A histidine, followed directly by a glutamate and an aspartate, sits in a loop at the heart of a largely acidic site. The target is a contact-dependent growth inhibition system immunity protein from an unclassified Jatrophihabitans, or possibly one domain of it.

Target sequence: MKDFKALENLLAGYLHEDWRDEYESAWSAIRDFALSEPTHAPALGAEVHDLLERFSDEDDAVVAQFLTSDLGLGYAAEADGWGSYREWLLAVADQVDELLRGQPPEPPDRPRSGSAQV

The starting design was a helical minibinder of 74 residues: SEARRALRKAFRELMHPVYYDEVDEETAYRLLDEIVDRVRYEYGVSYREYRRLRRRFFEYLDRYFRRLRRRRRR

Folding the sequences together gives this model.
Amino acid sequence: MKDFKALENLLAGYLHEDWRDEYESAWSAIRDFALSEPTHAPALGAEVHDLLERFSDEDDAVVAQFLTSDLGLGYAAEADGWGSYREWLLAVADQVDELLRGQPPEPPDRPRSGSAQV
Amino acid sequence: SEARRALRKAFRELMHPVYYDEVDEETAYRLLDEIVDRVRYEYGVSYREYRRLRRRFFEYLDRYFRRLRRRRRR
Repeated sequence: MKDFKALENLLAGYLHEDWRDEYESAWSAIRDFALSEPTHAPALGAEVHDLLERFSDEDDAVVAQFLTSDLGLGYAAEADGWGSYREWLLAVADQVDELLRGQPPEPPDRPRSGSAQV
Repeated sequence: SEARRALRKAFRELMHPVYYDEVDEETAYRLLDEIVDRVRYEYGVSYREYRRLRRRFFEYLDRYFRRLRRRRRR
């Protein structure tokens, strides 16, 4: 499927271009999404993986452009030290999934969550 | 501001039925127009701020429905 409705809801609705008017961190916005969107939040992980498969042969800049231009993302993952938008999306999916299981993940209170995972 | 927060919350609530195809394009624009007018009335925002808020949400809906139409391949 080509629809990324849950992801678009998160990005355009919570991590929009003025997201700092509502949230102190991207984590705060993601948590609010997970708690406020009982229909979309469970679908987010599958949509992230479908998107990353669809863009598997593309540079990260193409992914970033799709997220901003098509899905309404206003958050800049590189400003928080993420190595790529792919890495960021996978972290978001994991955090939402953990919140939905009632087992909150370790808060990402650092600007960078990229560890040496090679 | 309070007006931006109220608009963002109302916009998220509007977009739920839009994302699920329960509300067509014409209805979505009408509902958004009503929401923006209500926030202007309730919060007394300046004309400049009103125009800015209105433009952002309508621009998003334009992009959303253009993308939806492109997928349908007219």

Its first helix ran from the target's D21 and E22 across to E37 and H40, while its third met E17, D18, E8 and D70. Each step made one swap in the working design, the best so far, and was judged against it. All structures were computed, and whether a swap helped or hurt binding was a prediction that no measurement confirmed.

The first step was Y20→S in the binder's first helix, where the tyrosine lay against the target's T39 and H40 and hydrogen-bonded to H40. The variant scored below the starting design. It could not be placed reliably on the target. Serine keeps a hydroxyl, but probably lacked the reach and surface to cover that loop.

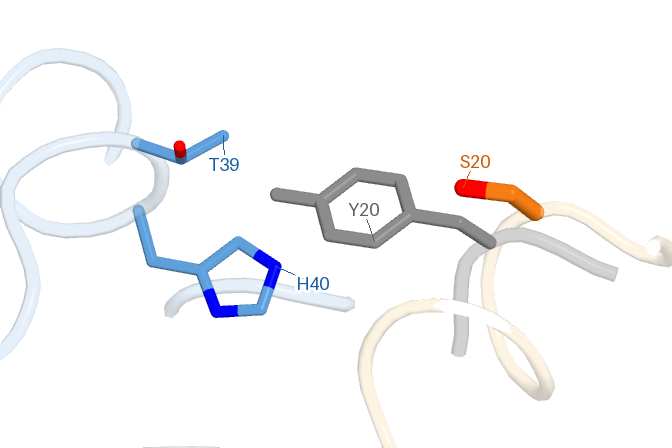
Y20→S beside the target's T39 and H40, with the old side chain gray, the new one orange and target residues blue. Each close-up shows one of several predicted models, with close polar atoms joined by dashes; some don't hold up in repeat predictions, and the text doesn't count them.

Next came R63→D in the third helix, at an arginine that only grazed the target's S69. This scored far above the starting design and became the working design. The aspartate made no lasting contact with the target, but elsewhere the binder's R8 gained a salt bridge to target E22, R12 a hydrogen bond to target Y23, and Y60 exchanged target E8 for D18. Binder R12 stopped packing on target G13, and Y19 lost its backbone bond to target K5. The effect seemed indirect: an acid may have eased repulsion along an arginine-rich helix.

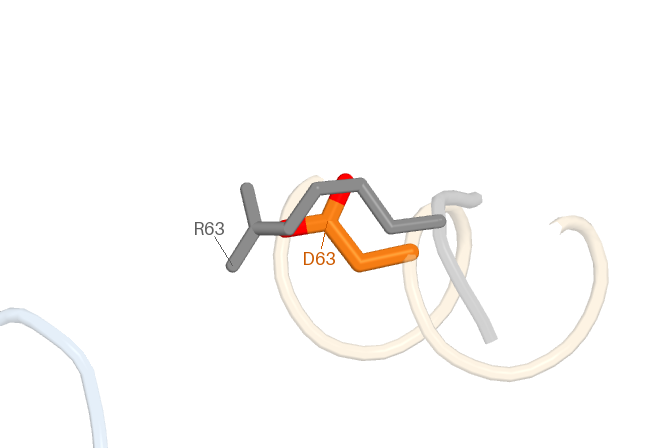
R63→D, with the old binder laid onto the new pose and no target residue near enough to draw.

Y19→I replaced a first-helix ring that rested on the target's E8, N9 and H40. It scored below the working design. Isoleucine lay against target K5 and N9 instead, and the binder's D21 picked up a salt bridge to K5. A short, branched side chain presumably could not span the surface that tyrosine had covered.

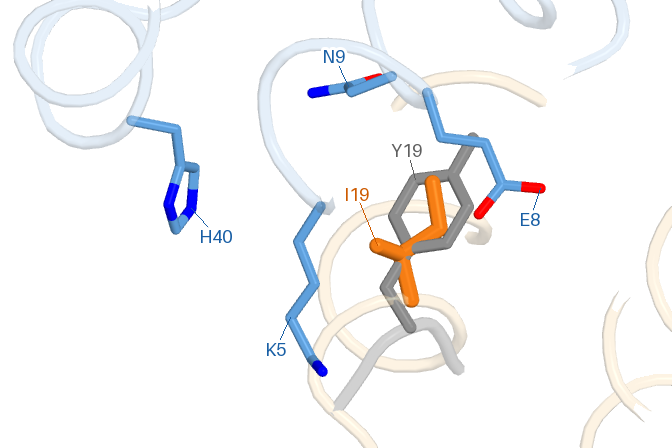
Y19→I with the target's K5, E8, N9 and H40.

In the third helix, Y60→R removed a tyrosine hydrogen-bonded to the target's D18. The result scored below the working design. The arginine found plenty to do, bonding to the backbone of target G13, packing on H16 and pairing with E22. However, the binder's R8 lost its hold on target H16, and R12 lost the G13 backbone, despite new links from R12 to target Y14 and R56 to target D21. The newcomer seemed to compete for partners that the first helix already used.

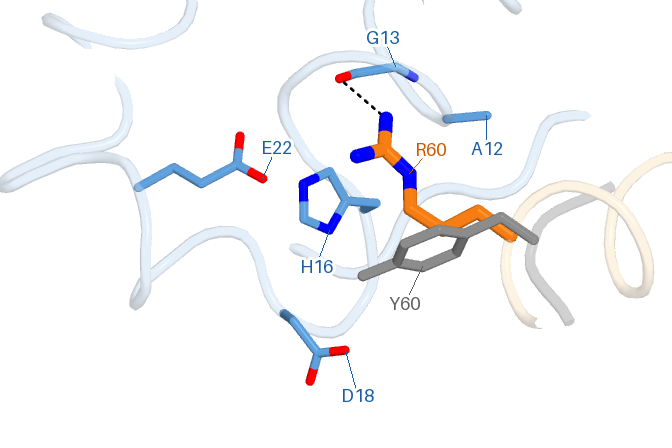
Y60→R with the target's A12, G13, H16, D18 and E22.

Near the end of the same helix, R70→Y changed an arginine that hydrogen-bonded to the backbone of the target's S69. This variant scored far below the working design. No dependable binding pose emerged. A stiff, neutral ring was probably a poor substitute for a flexible cation beside the target's acidic D70.

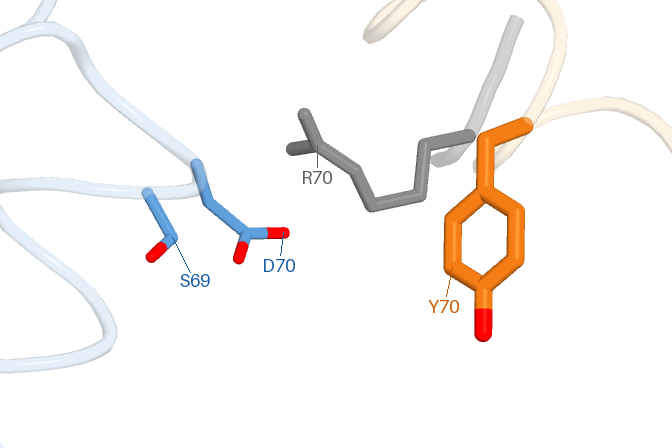
R70→Y near the target's S69 and D70, with the variant laid onto the earlier design's pose.

R8→F took a charge out of the first helix. The arginine had packed on the target's H16 and E22, with a hydrogen bond to the former and a salt bridge to the latter. The swap scored above the working design and was carried forward alongside D63. Phenylalanine kept the packing on both residues, while binder R12 settled back onto target G13 and binder Y60 came to rest on target H16. A flat, nonpolar face apparently suited the histidine and the glutamate's carbon chain, and R12 still supplied a charge partner for E22.

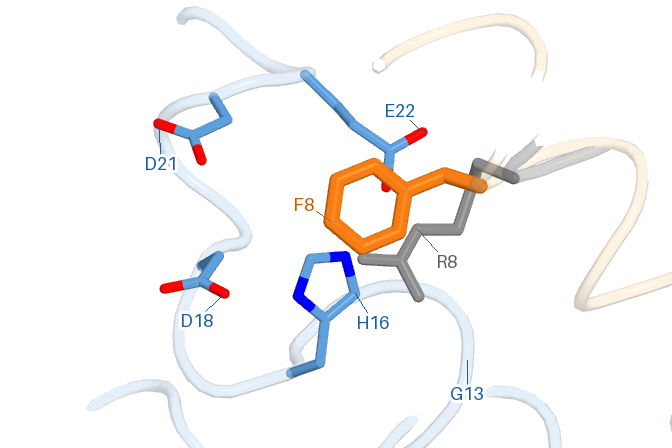
R8→F with the target's G13, H16, D18, D21 and E22.

The following step was R67→K. This third-helix arginine formed a salt bridge with the target's E8 and lay along D70, L71 and G72. Lysine scored far below it, and the complex no longer had a convincing pose. Since the charge was unchanged, the position probably depended on arginine's extra reach and broad, flat guanidinium group.

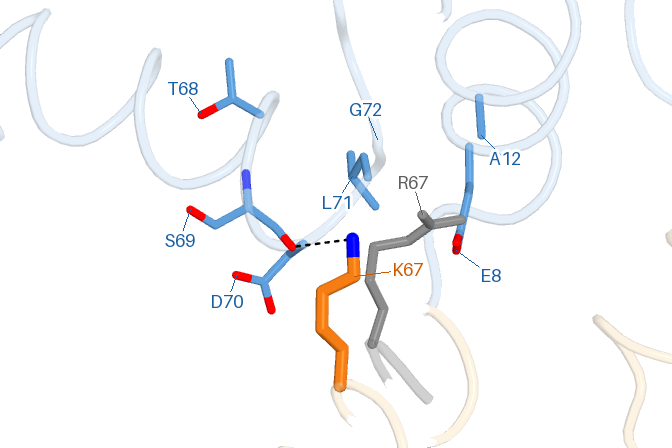
R67→K with the target's E8, A12 and T68 through G72.

Back in the first helix, F8→H exchanged the ring lying on the target's H16 and E22 for a smaller, polar one. It scored far below the working design. Histidine touched the same residues, but binder Y60 lost its packing and hydrogen bond with target H16. Binder Y20 also moved from target K5 to T39 and H40, and binder D21 paired with K5. The more polar ring may have been a poorer support for the cluster around the target's histidine.

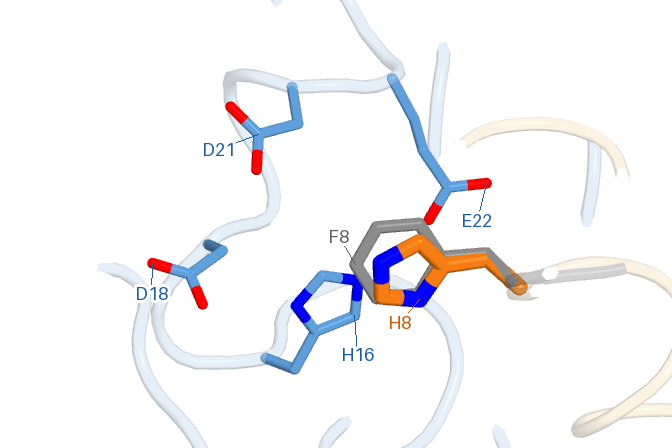
F8→H with the target's H16, D18, D21 and E22.

M15→L altered a first-helix methionine that had no persistent contact with the target. The variant scored far below the working design. Leucine made no such contact either, but binder Y19 slid from target E8 and N9 to K5, and Y60 lost its hydrogen bond to target H16. Direct contacts could not explain this; perhaps methionine helped position the binder's own side chains.

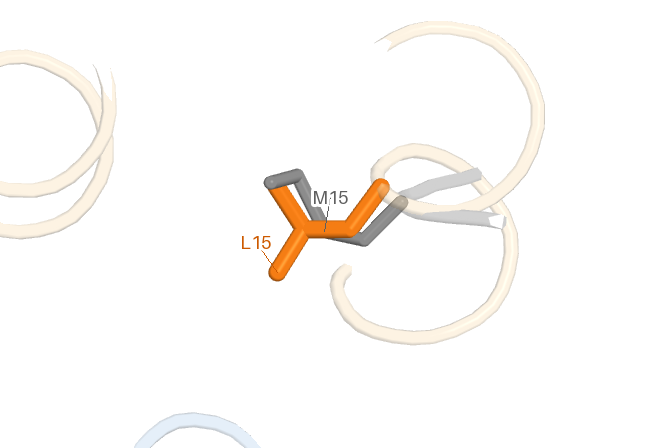
M15→L, with no target residue close enough to show.

F8→I put an aliphatic side chain in place of the phenyl ring on the target's H16 and E22. This scored far below the working design, and its placement on the target was uncertain. Hydrophobicity alone seemed insufficient: isoleucine has no flat face, and its branching near the backbone is less favorable in a helix.

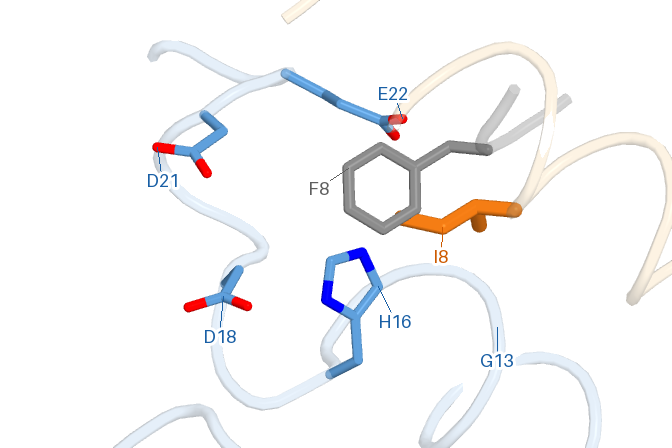
F8→I with the target's G13, H16, D18, D21 and E22.

One helical turn along, R12→G removed an arginine that packed on the target's G13 and Y14, hydrogen-bonded to the G13 backbone and Y23, and formed salt bridges with E22 and D32. Glycine scored far below the working design, with no trustworthy pose. It could replace none of these interactions and probably loosened the helix too.

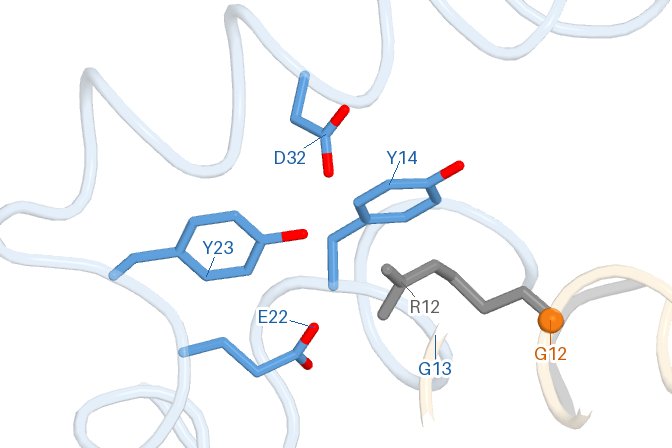
R12→G amid the target's G13, Y14, E22, Y23 and D32, with the variant laid onto the earlier design's pose.

R67→N returned to the arginine linking the target's E8 with the stretch from D70 to G72. It scored far below the working design. The binder adopted a different pose, in which asparagine had no steady partner on the target. Together with the lysine result, this suggested that the position needed arginine's shape and length, whatever its charge contributed.

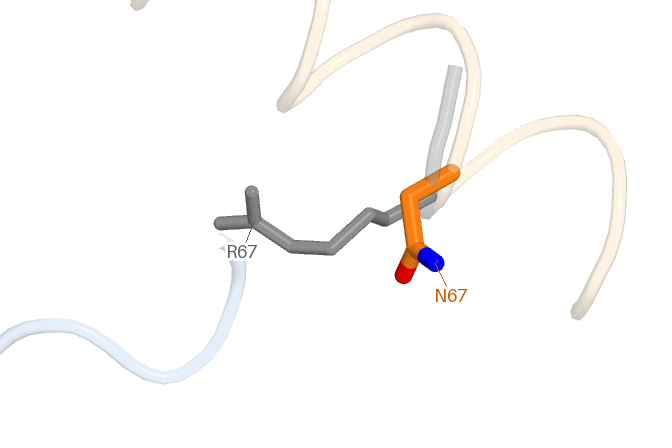
R67→N, with the old binder laid onto the new pose and no target residue within drawing range.

Y19→F deleted only the hydroxyl from the binder's tyrosine, which now lay on the target's E8 and N9. The swap scored below the working design. Phenylalanine packed on the same residues, so the contacts offered no explanation. The hydroxyl, which isoleucine also lacked, may simply have suited these polar surroundings.

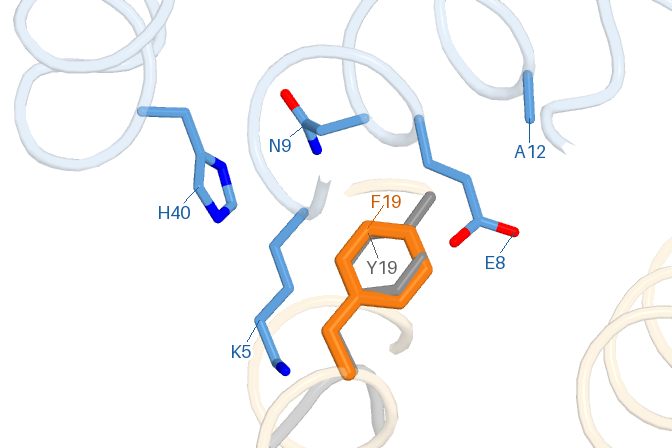
Y19→F with the target's K5, E8, N9, A12 and H40.

F8→Y did the reverse, adding a hydroxyl to the binder's ring on target H16 and E22. Tyrosine scored far below phenylalanine. It kept that packing and added packing and a hydrogen bond with target D18, which also gained a salt bridge from binder R52. Binder Y19 and Y20 rearranged around target K5 and H40, and R12 lost its links to target Y23 and D32. Reaching D18 may have drawn the helix away from more valuable partners.

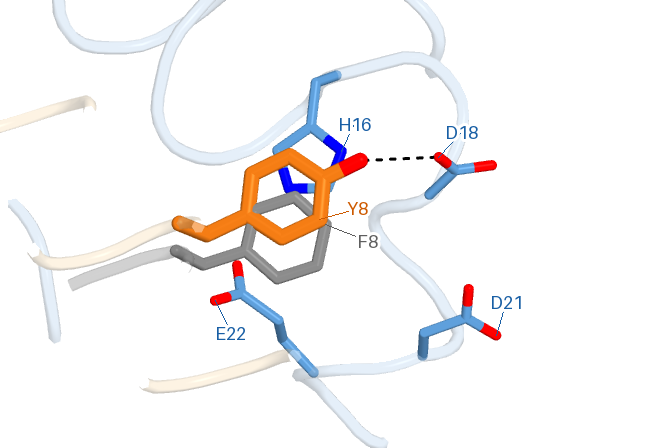
F8→Y with the target's H16, D18, D21 and E22.

R70→Y then came up again, this time with F8 in the binder. The arginine now had a salt bridge to the target's D70 as well as its bond to the S69 backbone. The variant scored far below the working design. Tyrosine made no stable target contact and the pose shifted, separating binder Y60 from target H16 and moving binder Y20 from target K5 to T39 and H40. The arginine probably helped tether this end of the helix.

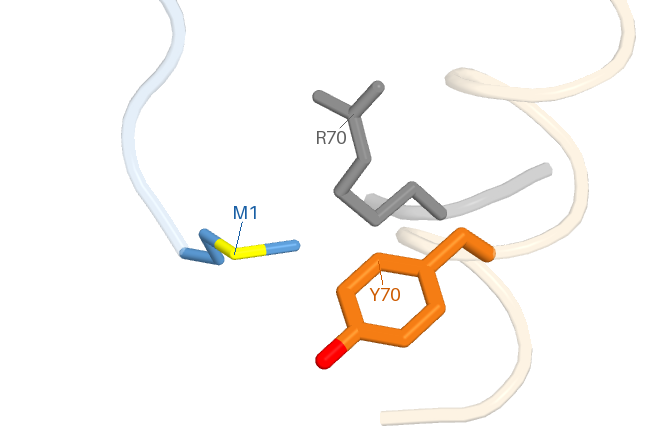
R70→Y, with the old binder laid onto the new pose and the target's M1 drawn.

The neighboring swap, R71→H, replaced a binder arginine that paired with the target's E8 and hydrogen-bonded to the backbone of D70. It scored far below the working design and could not be docked with confidence. Histidine, shorter and mostly uncharged, was unlikely to bridge those partners.

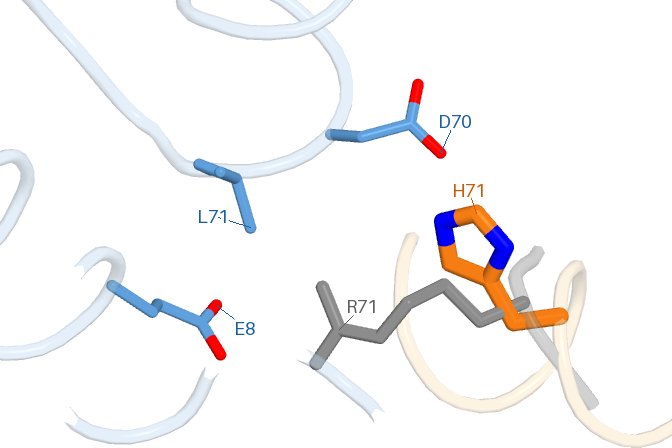
R71→H near the target's E8, D70 and L71, with the variant laid onto the earlier design's pose.

Earlier in the third helix, R56→K changed the residue that formed salt bridges with the target's E17 and D18. It scored about level with the working design, which stayed as it was. Lysine kept both bridges and packed on E17, though binder Y60 no longer packed on target H16. Here a positive charge on a long side chain appeared to be enough.

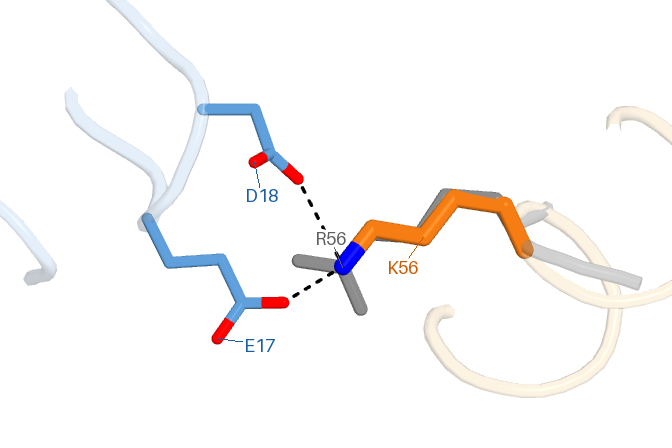
R56→K with the target's E17 and D18.

The best design overall carried R63→D and R8→F, scored far above the start and had a confidently predicted interface.

Final sequence: SEARRALFKAFRELMHPVYYDEVDEETAYRLLDEIVDRVRYEYGVSYREYRRLRRRFFEYLDDYFRRLRRRRRR

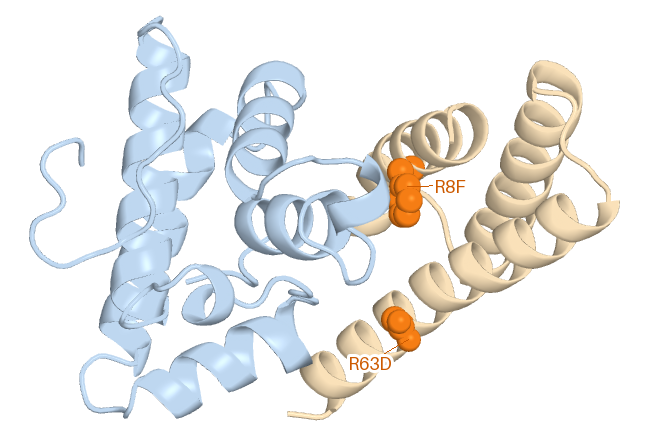
The final complex, with the target pale blue, the binder pale orange and the side chains that differ from the start as orange spheres.

For this target, the predictions favored a binder that met the acidic patches with positive charge and covered the central histidine with aromatic rings. On the first helix, that meant arginine at 12, reaching the target's G13, Y23, E22 and D32, and phenylalanine at 8 against target H16 and E22. Arginine, histidine, isoleucine and tyrosine all did less well at 8. Tyrosines were preferred at binder positions 19, over target E8 and N9, and 20, by target H40.

On the third helix, the predictions favored tyrosine at 60 beside target H16 and D18, and arginines at 67, 70 and 71 around target E8 and the S69 to G72 stretch. Position 56 accepted either arginine or lysine opposite target E17 and D18. Away from direct contact, aspartate was preferred to arginine at binder position 63, and methionine to leucine at 15.

The things to avoid, by these predictions, were shortening or neutralizing the arginines at 12, 67, 70 and 71, assuming that a conservative swap was harmless, and adding a hydrogen bond or salt bridge at the expense of a neighboring residue's contacts.